Researcher: How does a nanobody grip a surface where greasy methionine and valine side chains lie among acidic glutamates and exposed backbone? That is the problem posed by this helix-and-loop site on HypA, a nickel metallochaperone for hydrogenase maturation, from Pseudomonadota.

The target sequence is: MHEAHLMKDFIHKIEQIAVQEKAKKVTSVRVWLGALTNMSSAHFMEHFMQSSVGTIAEGALVETVISTDFLDKNAQNIIIDSLEVDL

The starting nanobody is: QVQLVESGGGLVQAGGSLRLSCAASGFTGRIIYMWWYRQAPGKEREWVAAIYAGRSNTWYADSVKGRFTISRDNAKNTVYLQMNSLKPEDTAVYYCNVIYRDDDGDLGNYWGQGTQVTVSA

Here is the predicted structure of the unmutated complex.
């Protein structure tokens, strides 16, 4: 499933950034959703909360920005806009 | 065995309030998330509120923000949904859902039977 692959890669990227920042926990995530991902904010949030269980991002607050630009080079992708962490 | 029992549904006039309860029992591990979902006739089931057991983090669907409040009573292993300023479009069966990690580390996703909420004009 394309959506499951995107979520796995997204969480992996979050973990990589958290390691680089020497964070103990990710507390908030702002995410940009590409127009061709076909995810609503509600569906993304639900999938993220379920998939992040057991990871450094478990329980993180989620904010989404949904793109309507189907020609964007990242239209099929999910992009981290920002993270907040506990050190 | 994990069981979820919803209660508190009923018939109420628009503008009124209801408080739903979901009592969780039979688990030996850790509850991670508790959710309220709803399903109106002819529509797909949608989540409306969530709470993370590890912190006081809560989430709400845009359609219910400012009107609904999710809360948890840890002593009773119960989650509540306070529904204020109810509208006819809030009419649905409301379901409790729990994401749970047992003592072996296995994840479970458990659903209650649902409770009917009907909001009359």
């Amino acid at each position: 499933m394309h959506e499951a692959h995107l979520m796995k890669d997204f969480i992996h990227k979050i973990e990589q950034i958290a390691v680089q920042e020497k964070a103990k926990k990710v507390t908030s995530v702002r995410v940009w959703l590409g127009a061709l991902t076909n995810m609503s904010s509600a569906h993304f949030m639900e999938h993220f909360m379920q998939s992040s269980v057991g990871t450094i991002a478990e329980g993180a607050l989620v904010e989404t920005v949904i793109s309507t630009d189907f020609l964007d080079k990242n239209a099929q992708n999910i992009i981290i806009d920002s993270l907040e962490v506990d050190l | 065995q994990v069981q979820l029992v919803e209660s508190g549904g009923g018939l109420v006039q628009a503008g009124g309030s209801l408080r739903l309860s979901c009592a969780a029992s039979g688990f030996t591990g850790r509850i991670i998330y508790m959710w309220w979902y709803r399903q109106a006739p002819g529509k797909e089931r949608e989540w409306v509120a969530a709470i993370y057991a590890g912190r006081s983090n809560t989430w709400y669907a845009d359609s219910v923000k400012g009107r609904f409040t999710i809360s948890r009573d840890n002593a009773k292993n119960t989650v509540y949904l306070q529904m204020n300023s109810l509208k006819p479009e809030d009419t649905a069966v409301y379901y409790c859902n729990v994401i749970y990690r047992d003592d072996d580390g296995d994840l479970g996703n458990y659903w209650g039977q649902g409770t009917q909420v009907t909001v009359s004009a």

Modeller: Every structure and binding effect discussed here is inferred by computation, not observed. Numbering runs sequentially along each chain, without an antibody scheme.

Researcher: What does Y52Q do in the nanobody's CDR2?

Modeller: It underperforms the parent sequence in silico by a wide margin. Y52 lies against the target's E58 and G59 and hydrogen-bonds to E58, whereas the glutamine candidate has no reliable pose. Glutamine can also hydrogen-bond, so the missing nonpolar surface is the likelier cause.

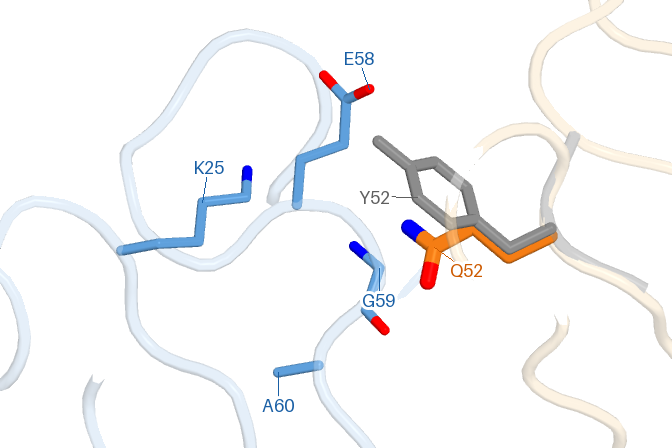
Y52Q overlaid on the parent's pose near target K25, E58, G59 and A60, with the old side chain gray, the new one orange and target residues blue. Here and below, any dashes link polar atoms that lie close in one sampled model; only those that persist from model to model count as bonds in the text.

Researcher: And R55E, in the same loop?

Modeller: It roughly matches the parent in silico. A salt bridge to the target's D86 gives way to one with its K25, so either charge finds a partner. The parent keeps R55.

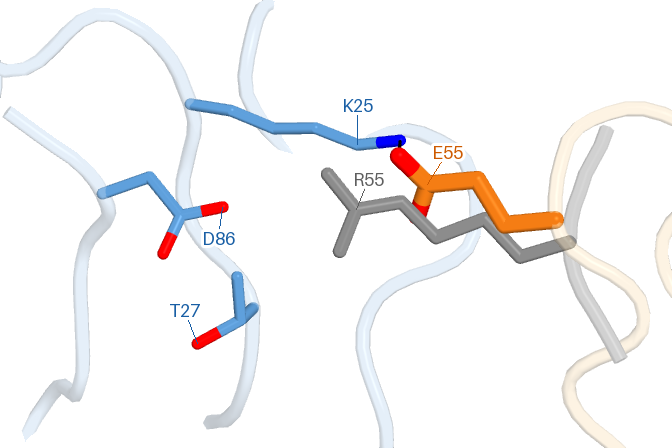
R55E beside target K25, T27 and D86.

Researcher: What about Y33N in CDR1?

Modeller: This candidate heavily underperforms in silico. Y33 rests on the target's M49 and V53 and hydrogen-bonds to the backbone of G59. Asparagine is probably too short and polar to do both jobs, and no dependable pose emerges.

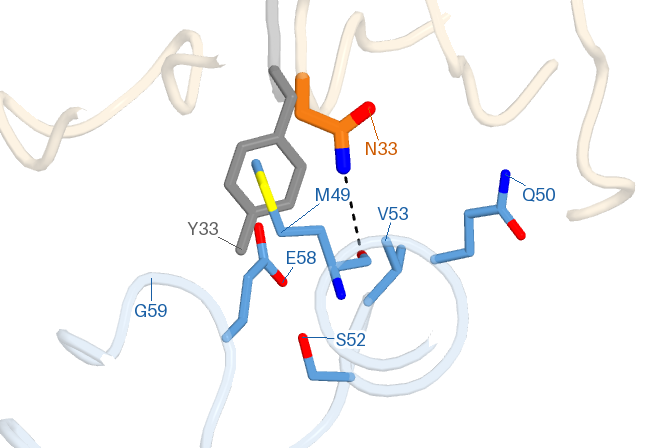
Y33N with target M49, Q50, S52, V53, E58 and G59.

Researcher: Suppose I32V, Y52M and CDR3's L107N come together?

Modeller: The combination outperforms in silico and becomes the parent sequence. V32 still touches the target's V53 and E58, and N107 still meets V53. M52 gives up the hydrogen bond but stays against E58 and G59, supporting the idea that nonpolar contact matters there. The nanobody's R101 gains contact with target G54, while R55 loses its salt bridge and N57 and W59 leave target L61. No single edit can take the credit.

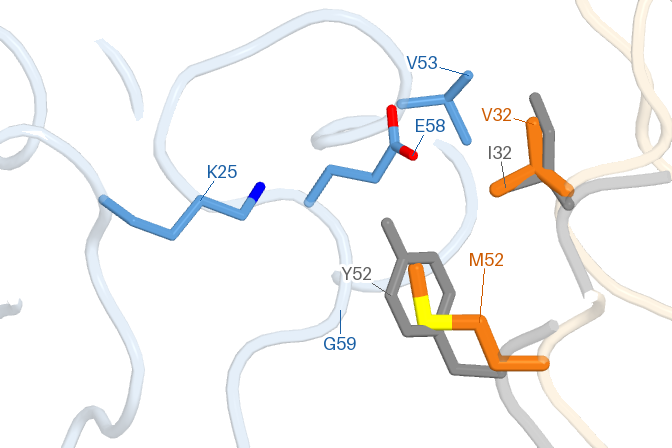
Y52M and I32V near target K25, V53, E58 and G59.

Researcher: How do R30G, Y33N and R101Y fare together?

Modeller: They underperform badly in silico, with no trustworthy pose. The edits remove R30's salt bridge to target E58, Y33's ring and the arginine lying on target G54. Y33N was already damaging alone, so this says little about the other two.

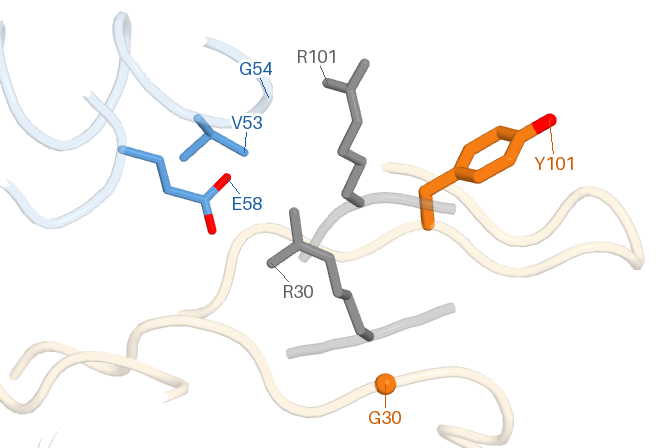
R101Y and R30G overlaid on the parent's pose, with target V53, G54 and E58.

Researcher: What happens with N107G?

Modeller: In silico it greatly underperforms the parent. Glycine has no side chain to replace asparagine's contact with target V53, and it may also loosen CDR3. The pose becomes uncertain.

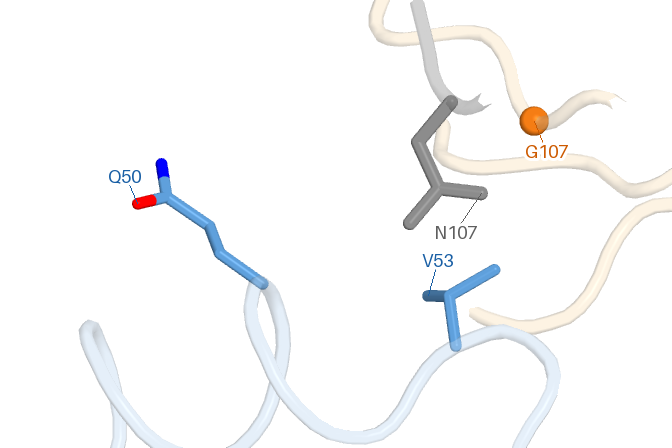
N107G next to target Q50 and V53.

Researcher: And N107E?

Modeller: That also underperforms sharply in silico, without a credible pose. Neutral leucine and asparagine both sit against target V53, so a negative charge beside that hydrophobic side chain is plausibly the trouble.

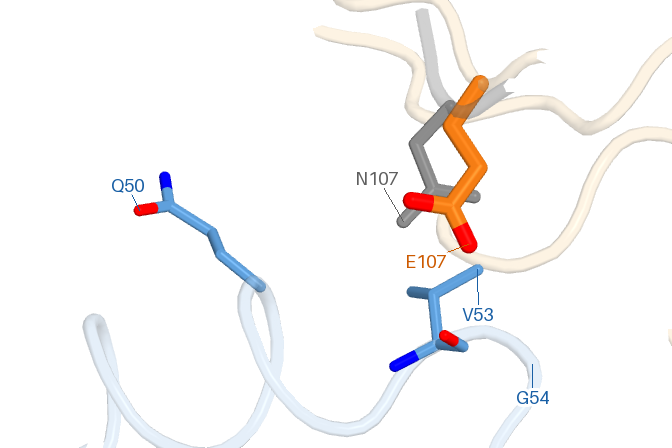
N107E alongside target Q50, V53 and G54.

Researcher: What does I99V do in CDR3?

Modeller: It outperforms in silico and is carried forward. I99 presses on the target's Q50, while the smaller valine only grazes Q50 and V53. Less contact does not itself explain a gain, though the trimming may let neighbours settle. In this new parent, N107 hydrogen-bonds to the backbone of V53, and the nanobody's Y37 to Q50.

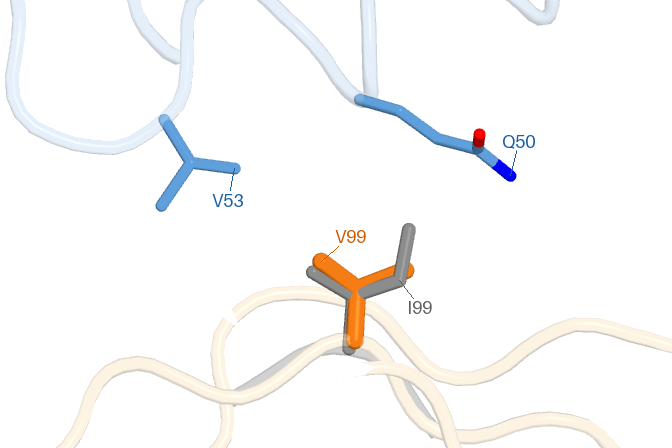
I99V near target Q50 and V53.

Researcher: How does N107D compare?

Modeller: It underperforms this parent by a long way in silico. Aspartate has asparagine's shape but cannot donate a side-chain hydrogen bond, and it merely brushes target Q50 and V53. The nanobody's R101 takes up a bond to V53's backbone, while Y37 loses its bond to Q50. As with glutamate, negative charge seems unwelcome.

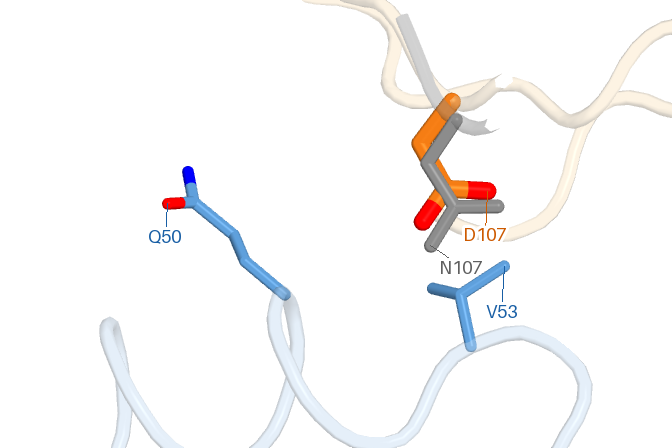
N107D beside target Q50 and V53.

Researcher: What about Y33E, W35I and N107S combined?

Modeller: The candidate underperforms severely in silico and cannot be placed with confidence. It removes Y33's ring from target M49 and V53, W35's ring from E46 and M49, and the asparagine bonded to V53. Losing aromatic cover over the methionine is a reasonable suspect, but the effects cannot be separated.

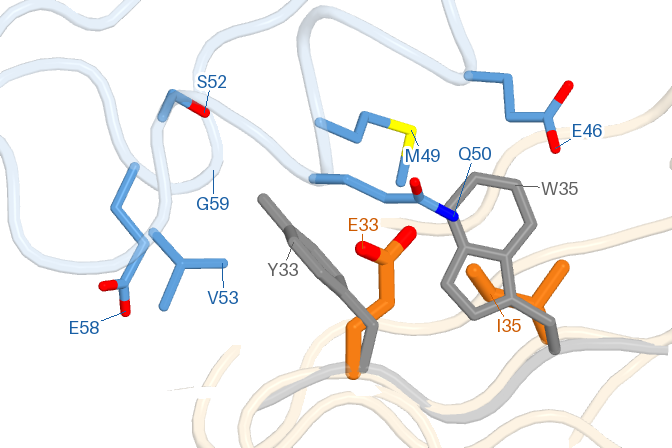
Y33E and W35I overlaid on the parent's pose, with target E46, M49, Q50, S52, V53, E58 and G59.

Researcher: And A50G with N57Q and R101D?

Modeller: Together they greatly underperform in silico, leaving the pose unresolved. In the parent, CDR2's A50 skims target M49, N57 hydrogen-bonds to the backbone of G59, and R101 lies across V53 and G54. The longer amide could misplace that bond, or aspartate could suit this acidic neighbourhood poorly, but neither is isolated.

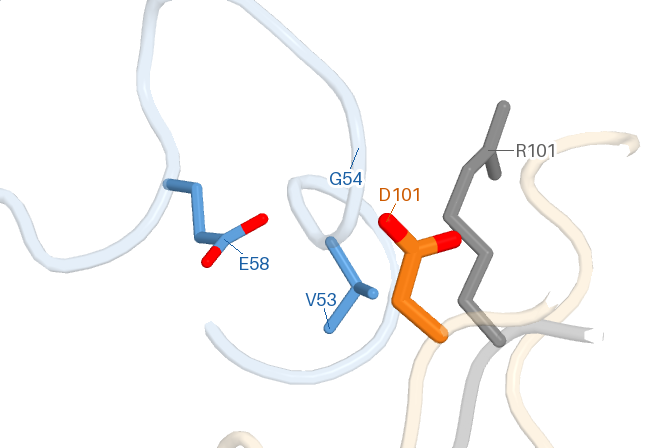
R101D near target V53, G54 and E58.

Researcher: What does Y33W give?

Modeller: It substantially underperforms in silico. Tryptophan lies against target M49 and G59 and bonds to M49's backbone, but loses tyrosine's contact with V53 and its bond to G59. An aromatic ring alone seems insufficient, and tyrosine's shape and hydroxyl probably both count.

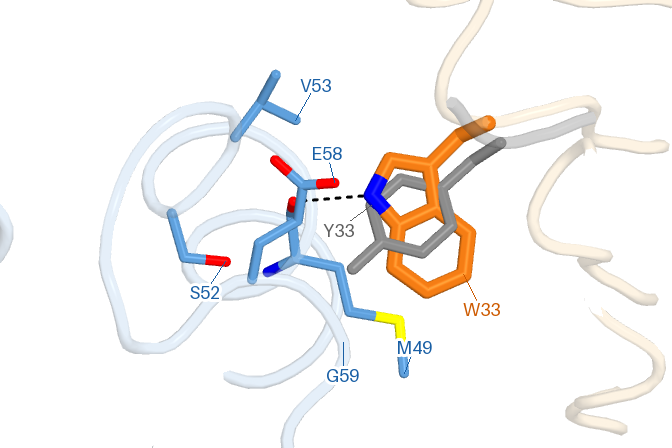
Y33W among target M49, S52, V53, E58 and G59.

Researcher: How about R101K?

Modeller: Lysine underperforms arginine markedly in silico and yields no convincing pose. The charge is retained, so arginine's flat guanidinium group may fit better over target V53 and G54, although the contacts do not explain so large a drop.

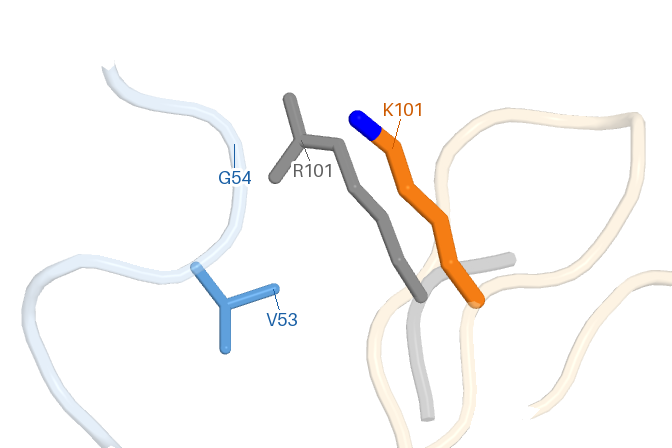
R101K overlaid on the parent's pose beside target V53 and G54.

Researcher: What comes of V99T?

Modeller: It strongly outperforms in silico and becomes the parent sequence. Threonine is about valine's size, but its hydroxyl turns a glancing contact into a hydrogen bond and close packing with target Q50. The nanobody's N109 also bonds to Q50 and W35 settles against it, while Y37 lets go of it. Y33 adds packing on target G59. A small polar partner appears to organize the interface around the glutamine.

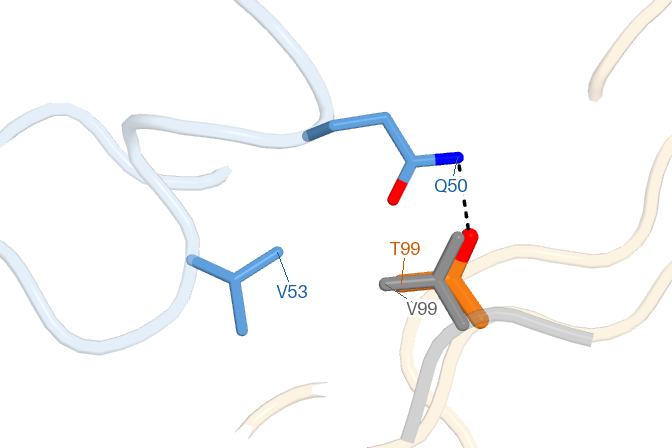
V99T next to target Q50 and V53.

Researcher: And T99F?

Modeller: Phenylalanine underperforms threonine in silico. Its ring reaches target Q50 and V53, but the hydrogen bond is gone. Packing is also lost between W35 and target Q50, R101 and target G54, and Y33 and target G59, although Y33 gains a bond to M49's backbone. Bulk here probably displaces the neighbours.

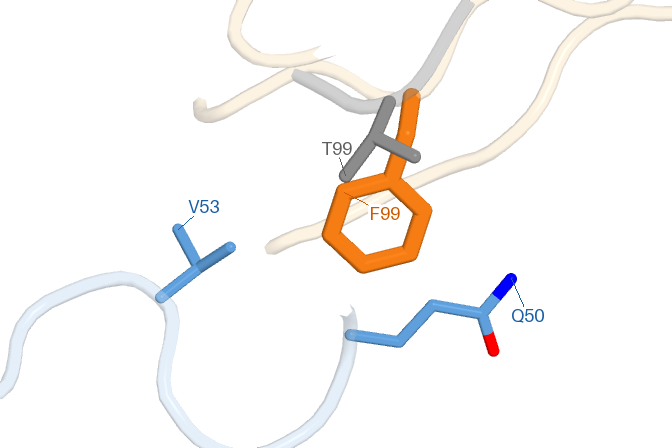
T99F with target Q50 and V53.

Researcher: What about W59G in CDR2?

Modeller: In silico, it underperforms by a large margin. The nanobody's W59 spans target M49, G59 and L61, whereas glycine scarcely reaches M45. The loss spreads: W47 drops its bond to the backbone of target A42, M52 leaves E58, and T99 no longer packs against Q50. The indole seems to brace the wider interface.

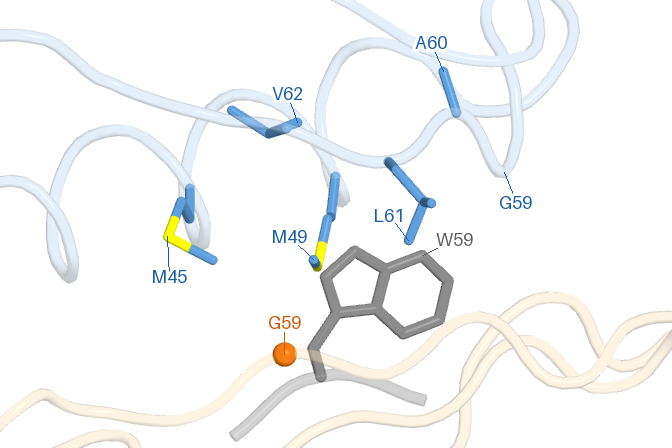
W59G near target M45, M49, G59, A60, L61 and V62.

Researcher: Which design is best overall?

Modeller: The candidate carrying I32V, Y52M, I99T and L107N. It far outperforms the starting nanobody in silico, and its predicted interface is confident.

Its sequence is: QVQLVESGGGLVQAGGSLRLSCAASGFTGRIVYMWWYRQAPGKEREWVAAIMAGRSNTWYADSVKGRFTISRDNAKNTVYLQMNSLKPEDTAVYYCNVTYRDDDGDNGNYWGQGTQVTVSA

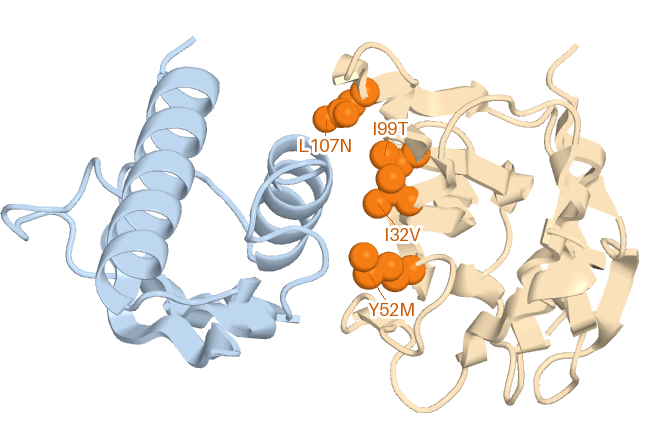
The whole final complex, with the target pale blue, the nanobody pale orange and side chains that differ from the start as orange spheres.

Researcher: So what does this target want from a binder?

Modeller: The predictions favor aromatic cover over the target's M49 from Y33, W35 and W59, with Y33 also bonding to the backbone of G59. Target Q50 suits a small hydrogen-bonding partner, T99, helped by N109. Around target V53 and G54, they favor neutral N107 and arginine at 101, and against E58 and G59, a largely nonpolar methionine or tyrosine at 52.

The modelled interface also keeps framework Y37 and W47 on target E46, R30 paired with E58, and N57 bonded to G59's backbone, though none is edited alone. Position 55 accepted either charge in the starting design. For predicted binding, avoid glycine or acids at 107, glutamine at 52, a bulky ring at 99, stripping away W59, and even conservative replacements for Y33 or R101.